Interviewer: The target is the reverse transcriptase zinc-binding domain-containing protein from Suillineae.

Target sequence: MALRTRHAPLHHHLHRIGKVPSPHCPHCPDTNETVPHLLLDCPSYRRDRHALTAALGRKASSLPFLLSDPLATQPLVRFLNATGRFRKTFGEIPIPRPLPDQRR

Starting minibinder: SEEEAELRLLPTLIRFRSALHRINARDPSPSIKKILRLHREAMKEFPKISFPEQLRLMLRAADRAKEIADDSDDRRLKRVVAKARARIEAIAAQ

Predicted structure:
């Protein structure tokens, strides 16, 4: 039963694996898909996150750094594209030119 | 609807930041550096506040970015800022 009254985002319920209709993480039971979950925690993106960590070191675990620092921009864009999470909605995000020391 | 808006806001902001960096790398100017600083400061606060506050913060930042871009002669900067502002407004209307 798609409860039309309190679950307007229930259009995701056909593919759900948890209890919260939306914005539930499609890969994690009982976990909401939040910005911290996507960037830091979701195990389905572990390989992609490893690449982010290889580029940024321990700063890859800092939300303020990922979201604001210019050094994080290219690695973060590459991460979001690699996950494919937003490809259908937003397409690929154009990758900016690397800052010095990020090409490695 | 709020949940859907939260999922759309992050990639919208990162797409905007990526576009600003691409312009700055090619044709830096005081206007784009000011917009980049404005965006960076807003994004520092982003993870510390709730989604309604995030949306309000980013709408205000987008309005300021538009004012800065409109004062420049950079057509590409104007287009990128207008597009980002429209996307954030559309998310807020959900």
């Amino acid at each position: 039963m798609a409860l039309r009254t309190r679950h307007a985002p229930l259009h995701h319920h056909l593919h759900r694996i948890g209890k919260v209709p939306s914005p539930h993480c499609p890969h994690c039971p009982d976990t909401n898909e939040t910005v911290p979950h996507l960037l830091l925690d979701c195990p389905s993106y572990r390989r992609d996150r490893h690449a982010l960590t290889a580029a940024l070191g321990r700063k890859a675990s800092s939300l303020p750094f990922l979201l604001s620092d210019p050094l994080a921009t290219q690695p973060l864009v590459r991460f979001l594209n690699a996950t494919g999470r937003f490809r259908k909605t937003f397409g690929e995000i154009p990758i900016p030119r690397p800052l010095p020391d990020q090409r490695r | 609807s709020e949940e859907e808006a939260e999922l759309r806001l992050l990639p919208t902001l990162i797409r905007f930041r990526s576009a600003l960096h691409r312009i700055n790398a090619r044709d830096p100017s005081p206007s784009i550096k000011k917009i980049l600083r404005l965006h960076r400061e807003a994004m520092k606060e982003f993870p510390k506040i709730s989604f309604p506050e995030q949306l309000r913060l980013m709408l205000r930042a987008a309005d300021r970015a538009k004012e800065i871009a409109d004062d420049s002669d950079d057509r590409r900067l104007k287009r990128v800022v207008a597009k980002a502002r429209a996307r954030i407004e559309a998310i807020a209307a959900q």

Designer: Every structure and outcome here is a model's prediction, not an experimental measurement.

Interviewer: Met43, in the binder's second helix, rests against target Leu67 and Ser68. Would dropping p.Met43Tyr from the panel mean missing a better binder?

Designer: No, predicted binding falls sharply, and the candidate has no reliable placement on the target. A rigid aromatic ring may not fit where flexible methionine does.

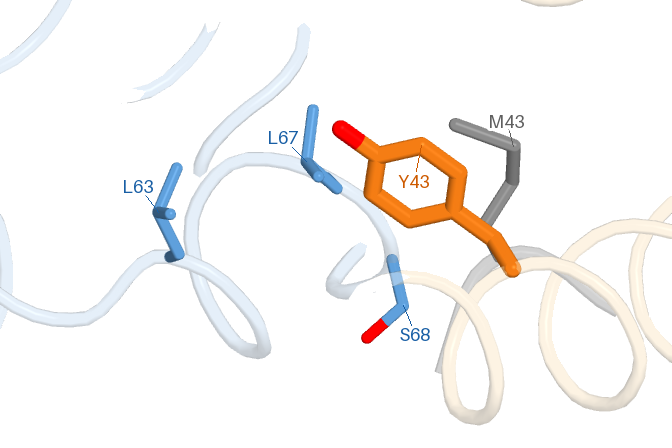
The p.Met43Tyr site overlaid on the earlier pose, with the old side chain gray, the new one orange and target Leu63, Leu67 and Ser68 blue. Throughout, dashed lines are the polar contacts of just the one model drawn; the description keeps to bonds found in a majority of the models.

Interviewer: Arg17, in the binder's first helix, hydrogen-bonds to target Thr73 and the backbone of Leu66 and Leu67. Could p.Arg17His weaken the interaction?

Designer: Yes, it likely weakens it greatly, leaving no trustworthy binding mode. Histidine's short, stiff side chain probably cannot reach the same partners.

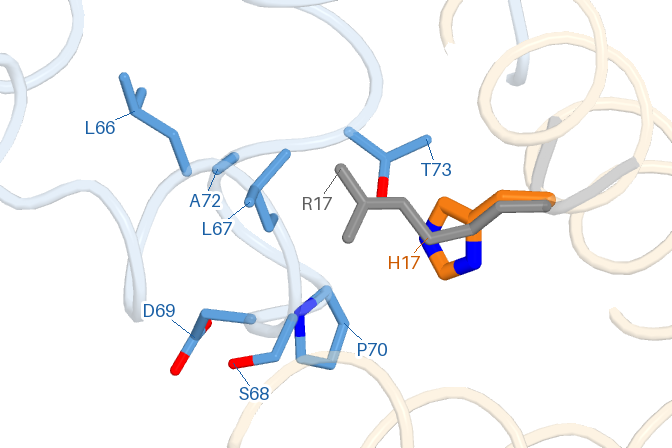
An overlay of p.Arg17His near target Leu66, Leu67 and Thr73.

Interviewer: Glu3, near the binder's amino terminus, lies against Pro23 in a target loop. Should p.Glu3Trp go into affinity maturation?

Designer: No, it seems to undermine predicted binding severely, and the docking becomes uncertain. Tryptophan may crowd the loop, though one contact hardly explains so large a loss.

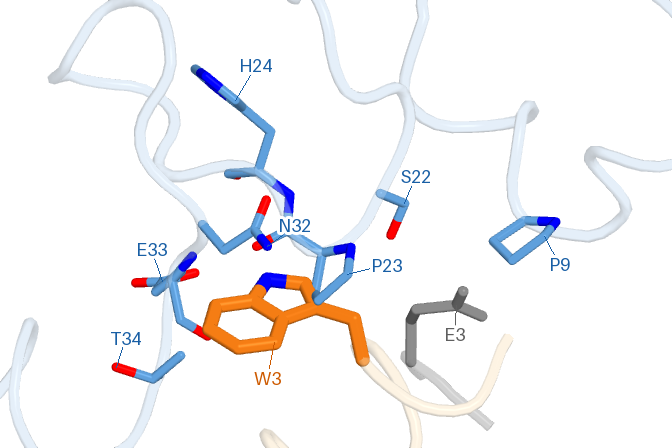
An overlay of p.Glu3Trp near target Ser22, Pro23 and His24.

Interviewer: Leu7, a turn further along the binder, touches target Glu33. Assume p.Leu7Lys is introduced. Is binding predicted to drop?

Designer: Yes, steeply, with no dependable complex. Lysine might look like a partner for glutamate, but leucine's nonpolar surface may matter more here than an opposite charge.

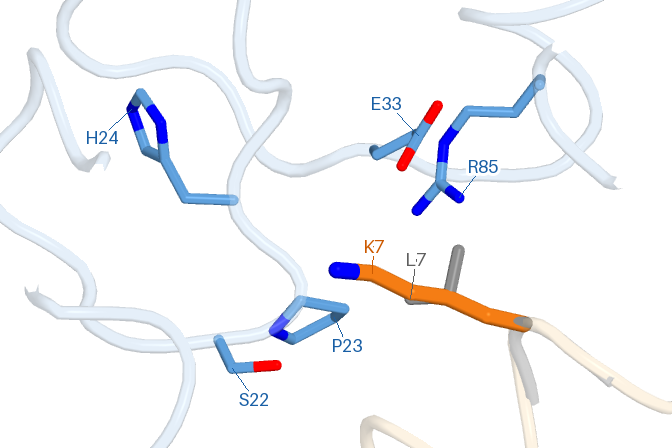
An overlay of p.Leu7Lys near target Pro23, Glu33 and Arg85.

Interviewer: Phe46, in the binder's second helix, only grazes target Leu67. If I introduce p.Phe46Ala, what happens to binding?

Designer: It is predicted to decrease greatly, and the binder's position becomes unclear. So faint a contact doesn't explain that. The ring may instead support the binder's own helix packing.

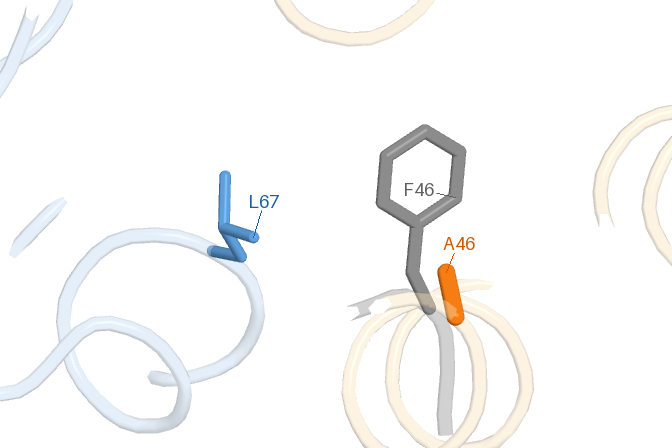
An overlay of p.Phe46Ala beside target Leu67.

Interviewer: Its neighbour Pro47 sits against target Leu63, Pro64 and Leu67. Should p.Pro47Arg be avoided?

Designer: Yes, predicted binding drops heavily and no convincing arrangement emerges. A long, charged side chain probably suits this nonpolar patch much less than compact proline.

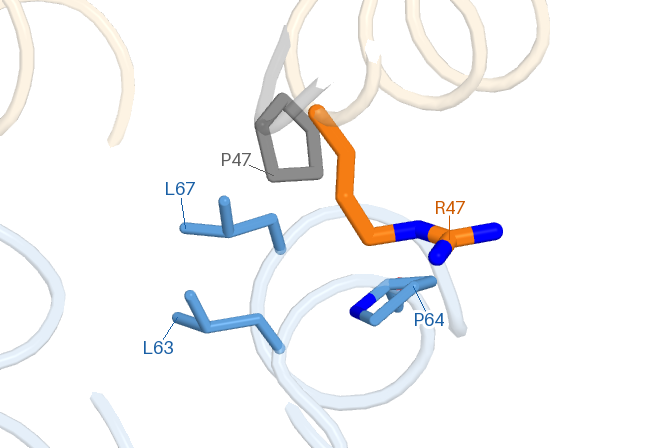
An overlay of p.Pro47Arg near target Leu63, Pro64 and Leu67.

Interviewer: Binder Pro11 meets target Phe86 and Phe90, while binder Ala25 touches target Arg97. Would I miss a better binder by dropping p.Pro11Leu/p.Ala25Ser?

Designer: No, expected binding declines sharply, without a reliable fit. Leucine could disturb the packing against the aromatic rings, but the two replacements can't be judged separately.

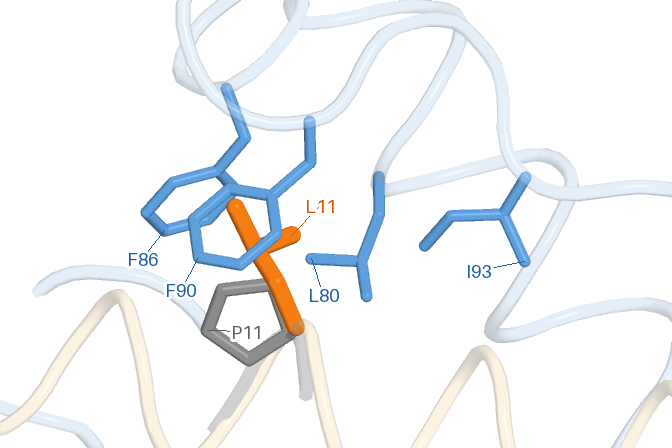
An overlay of p.Pro11Leu near target Leu80, Phe86 and Phe90.

Interviewer: Binder Ser18 hydrogen-bonds to the backbone of target Pro94 and touches Pro96. Could p.Ser18Asn weaken the interaction?

Designer: Yes, the predicted loss is large, and the binder can't be placed with confidence. Asparagine also makes hydrogen bonds, but this spot probably has room only for a small donor.

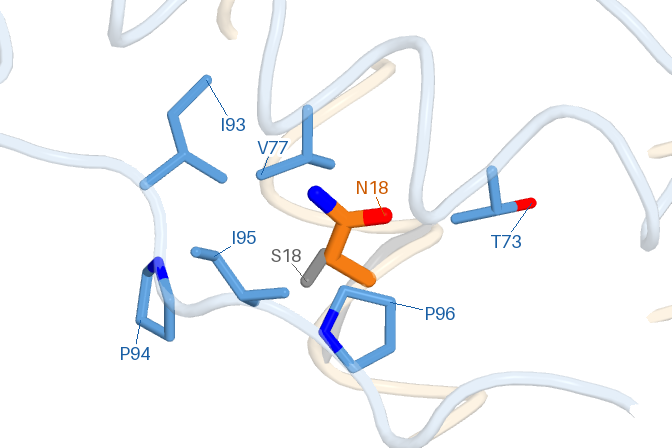
An overlay of p.Ser18Asn near target Pro94, Ile95 and Pro96.

Interviewer: Binder Ile14 nestles against Leu76 and Leu80 on a target helix. Does p.Ile14Trp belong in the maturation round?

Designer: No, it seems very damaging to modelled binding, and the geometry is unresolved. Both residues are hydrophobic, so tryptophan's bulk is the likely problem. The starting design remains the current lead.

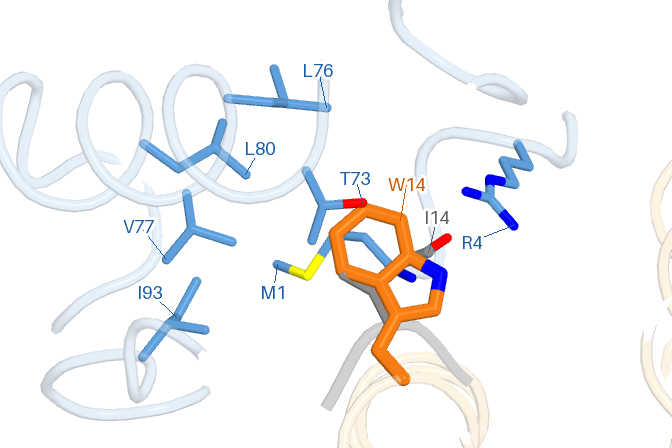
The p.Ile14Trp site with target Leu76, Val77 and Leu80.

Interviewer: Back to binder Ala25 and its contact with target Arg97. With p.Ala25Gln, is binding predicted to drop?

Designer: No, it's predicted to rise substantially, and this candidate becomes the current lead. Gln25 keeps that contact and adds a hydrogen bond to Arg97's backbone. Its long, neutral amide probably helps secure the target's carboxy-terminal loop. Elsewhere, binder Glu3 gains a hydrogen bond to target Ser22, and binder Arg40 leaves target Ser68.

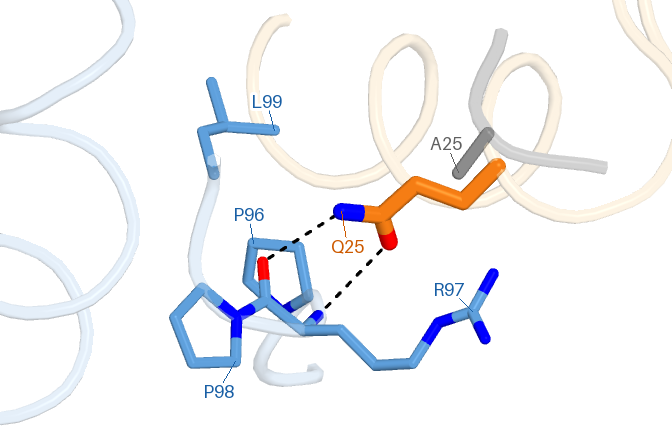
The p.Ala25Gln site with target Pro96, Arg97, Pro98 and Leu99.

Interviewer: Arg40, in the binder's second helix, now forms a salt bridge with target Asp69 and touches Pro70. What happens if I introduce p.Arg40Met?

Designer: Predicted binding increases, so the current lead now carries Gln25 and Met40. Methionine gives up the salt bridge but lies along target Ser68, Asp69 and Pro70. Binder Arg17 also gains a hydrogen bond to Asp69's backbone, while Glu3 loses its bond to target Ser22. Close packing may be worth more here than a charge pair that competes with water.

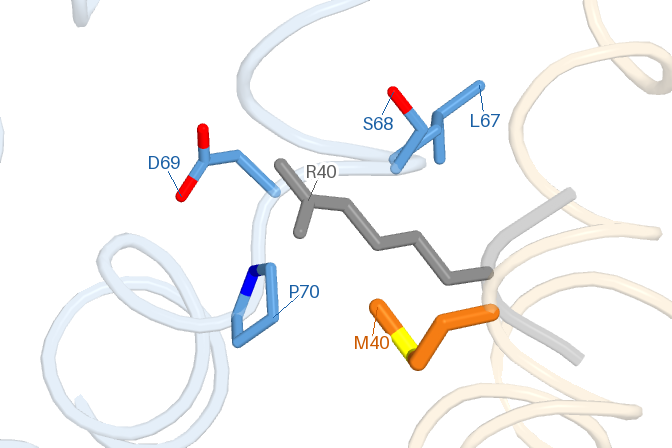
The p.Arg40Met site with target Ser68, Asp69 and Pro70.

Interviewer: Binder Leu10 contacts target Val35, and Met40 covers target Ser68 through Pro70. Should p.Leu10Ser/p.Met40Leu be avoided?

Designer: Yes, predicted binding drops a long way, with no credible docking. Serine removes hydrophobic surface, and branched leucine may not lie as methionine does. Either could be responsible.

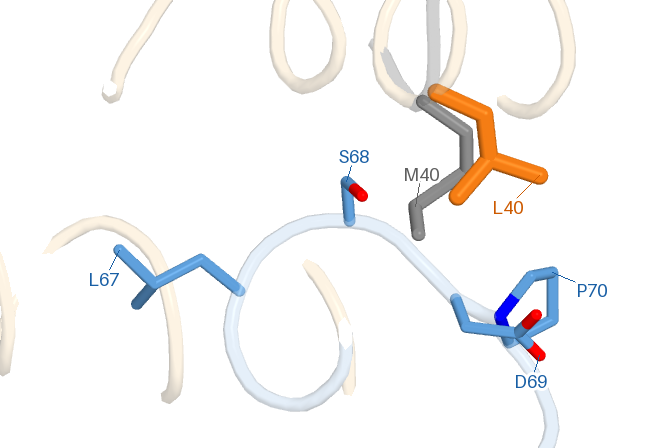
An overlay of p.Met40Leu near target Ser68, Asp69 and Pro70.

Interviewer: Binder Pro11 still meets target Phe86 and Phe90, and Gln25 hydrogen-bonds to target Arg97. I'm tempted to drop p.Pro11Ile/p.Gln25Asn. Would I lose a better binder?

Designer: No, predicted binding declines. Ile11 adds a contact with target Leu80. Asn25 keeps a bond to Arg97's backbone but packs against target Leu99 instead. Binder Arg15 and Arg17 lose their bonds to the backbone of target Glu92 and Asp69, respectively. The pair may loosen the polar network, though neither replacement can be singled out.

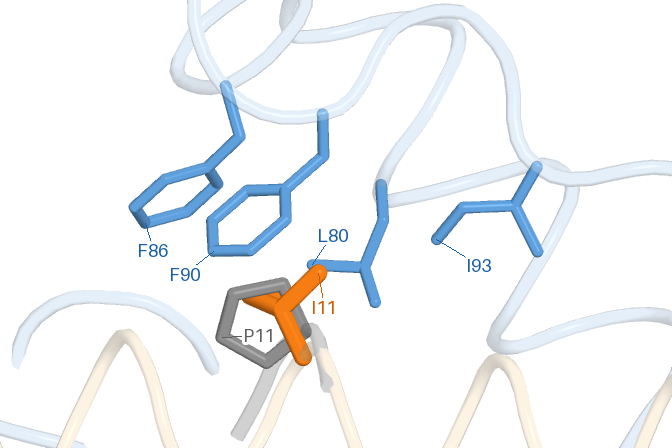
The p.Pro11Ile site with target Leu80, Phe86 and Phe90.

Interviewer: Binder Arg17 bonds to target Thr73 and the backbone of Leu66, Leu67 and Asp69. Binder Arg22 lies along target Pro94, Ile95 and Pro96. Could p.Arg17Lys/p.Arg22Glu weaken the interaction?

Designer: Yes, it likely weakens it greatly. Lys17 keeps its bonds except the one to Leu66. Glu22 trades the packing for a hydrogen bond to target Arg97's backbone, and binder Ser18 loses its bond to target Pro94. A poorer hold on that proline-rich loop is a plausible cause, but lysine may contribute too.

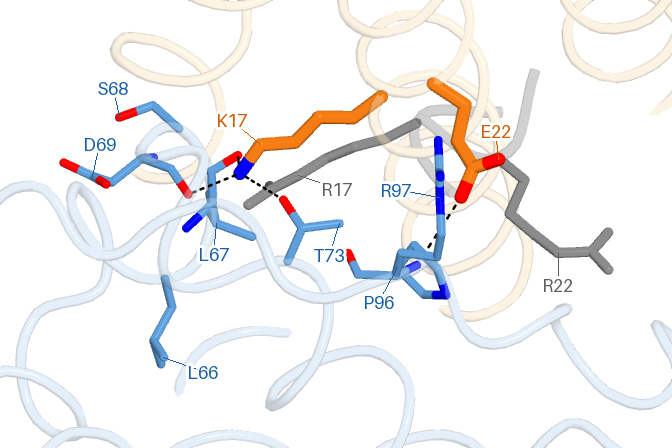
The p.Arg17Lys/p.Arg22Glu sites with target Leu67, Asp69, Thr73, Pro96 and Arg97.

Interviewer: Binder Glu3 touches target Pro21, Ser22 and Pro23, and Arg17 has those same bonds. Should p.Glu3Ala/p.Arg17Gln go into affinity maturation?

Designer: It's optional, since predicted binding seems about the same, and the current lead stays. Ala3 still touches Ser22 and Pro23. Gln17 retains bonds to target Thr73 and Leu67's backbone. Unless the replacements offset each other, neither charge is essential, and position 17 may depend more on suitably placed hydrogen bonds.

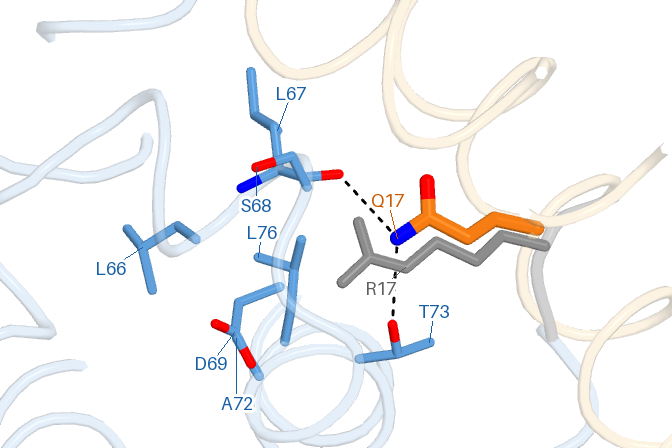
The p.Arg17Gln site with target Leu66, Leu67, Asp69 and Thr73.

Interviewer: Binder Gln25 packs against target Arg97 and hydrogen-bonds to its backbone. Assume p.Gln25Asp is introduced. Is binding predicted to drop?

Designer: Yes, it is. Asp25 forms a salt bridge with Arg97, but the backbone hydrogen bonding disappears. Aspartate is shorter and lacks a side-chain donor, and the charge pair apparently doesn't compensate.

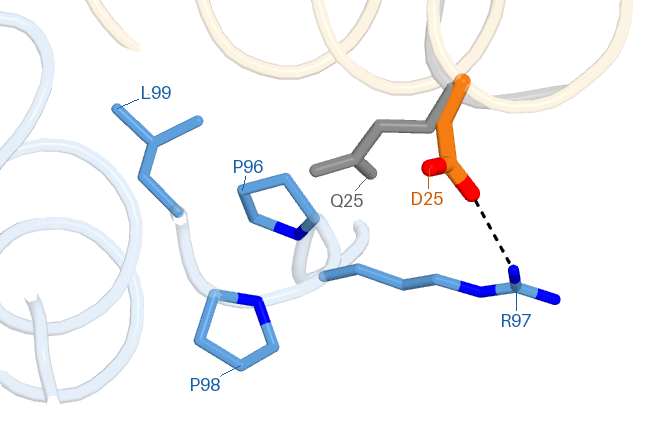
The p.Gln25Asp site with target Pro96, Arg97 and Pro98.

Interviewer: Binder Ser18 bonds to the backbone of target Pro94, and Met40 spans target Ser68 through Pro70. What does p.Ser18Trp/p.Met40Ile do?

Designer: Predicted binding decreases drastically, and no placement is trustworthy. Crowding by tryptophan would fit the earlier asparagine result at position 18, although isoleucine's effect can't be separated out.

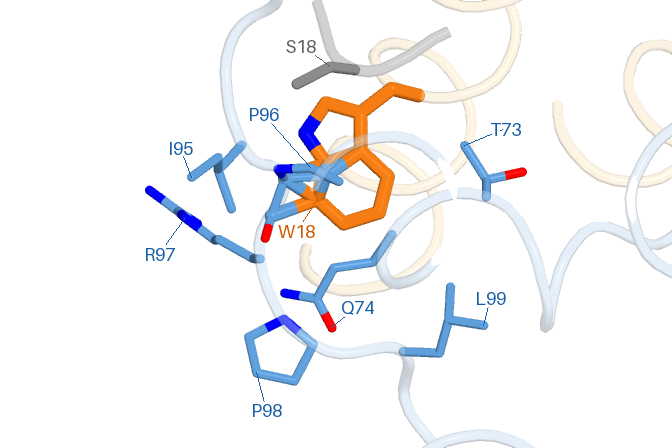
The p.Ser18Trp site with target Thr73, Ile95, Pro96 and Arg97.

Interviewer: Binder Arg15 hydrogen-bonds to the backbone of target Phe90 and Glu92 and leans on Ile93. Should p.Arg15His be avoided?

Designer: Yes, predicted binding drops, and the binder shifts on the target. His15 bonds to the backbone of target Pro94 and touches Pro94 and Pro96, while binder Gln25 loses one bond to target Arg97. The ring may be a poor fit against Ile93, favoring a less suitable position.

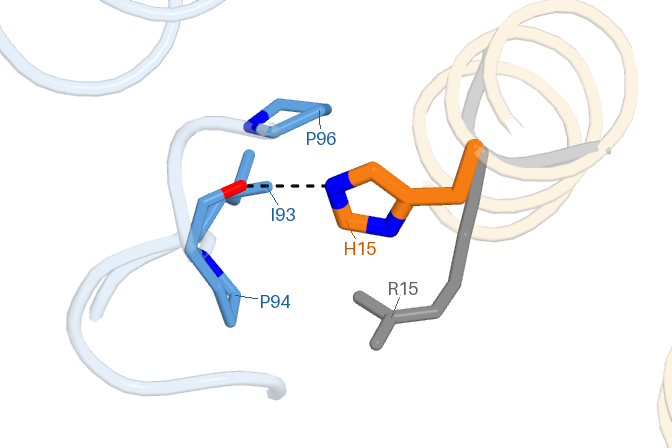
The p.Arg15His site, with the old binder overlaid on the new pose, near target Ile93, Pro94 and Pro96.

Interviewer: Binder Leu10 touches target Val35, and Arg15 has the contacts just described. Would dropping p.Leu10Phe/p.Arg15Leu mean missing a better binder?

Designer: Yes, keep it, because it's predicted to bind better. Phe10 reaches target Val35, Leu39, Leu67, Leu80 and Phe86, apparently filling a hydrophobic pocket. Leu15 gives up arginine's hydrogen bonds but stays against Ile93. Fuller nonpolar packing probably explains the gain, though the credit belongs to the pair. This becomes the current lead.

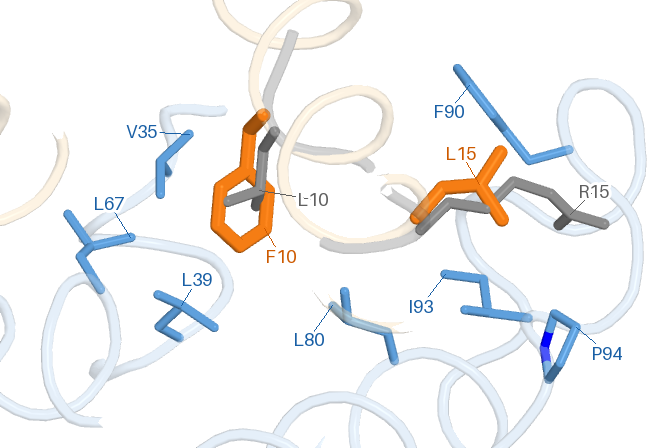
The p.Leu10Phe/p.Arg15Leu sites with target Val35, Leu39, Leu67, Leu80 and Ile93.

Interviewer: Which design comes out best overall?

Designer: That one, carrying p.Leu10Phe/p.Arg15Leu/p.Ala25Gln/p.Arg40Met. It is predicted to bind far better than the start, with a confidently modelled interface.

Final sequence: SEEEAELRLFPTLILFRSALHRINQRDPSPSIKKILRLHMEAMKEFPKISFPEQLRLMLRAADRAKEIADDSDDRRLKRVVAKARARIEAIAAQ

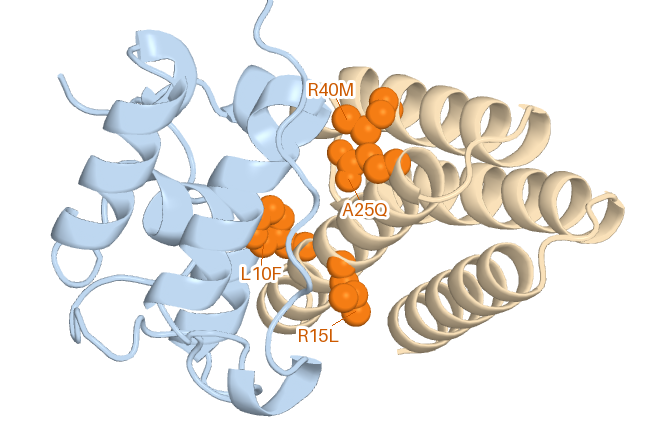
The whole final complex, with the target pale blue, the binder pale orange and side chains that differ from the start as orange spheres.

Interviewer: What does this target want from a binder?

Designer: The predictions favor a closely fitted hydrophobic centre on the binder's first helix. Phe10 fills the pocket around target Val35 and Leu39, Pro11 meets Phe86 and Phe90, Ile14 covers Leu76 and Leu80, and Leu15 rests on Ile93.

Further along, they favor polar groups that reach the target's backbone: arginine, or possibly glutamine, at binder position 17, a small serine at 18 and glutamine at 25. Binder Arg22 packs along the neighbouring proline-rich loop. On the second helix, Met40, Met43 and Pro47 cover the target from Pro64 to Pro70, and Phe46 seems worth keeping despite its minimal contact.

They disfavor bulky aromatics at binder positions 3, 14 and 43, a larger residue at 18, histidine at 15 or 17, and positive charges at 7 or 47. At both 25 and 40, a neutral side chain that fits is predicted to do better than a salt bridge.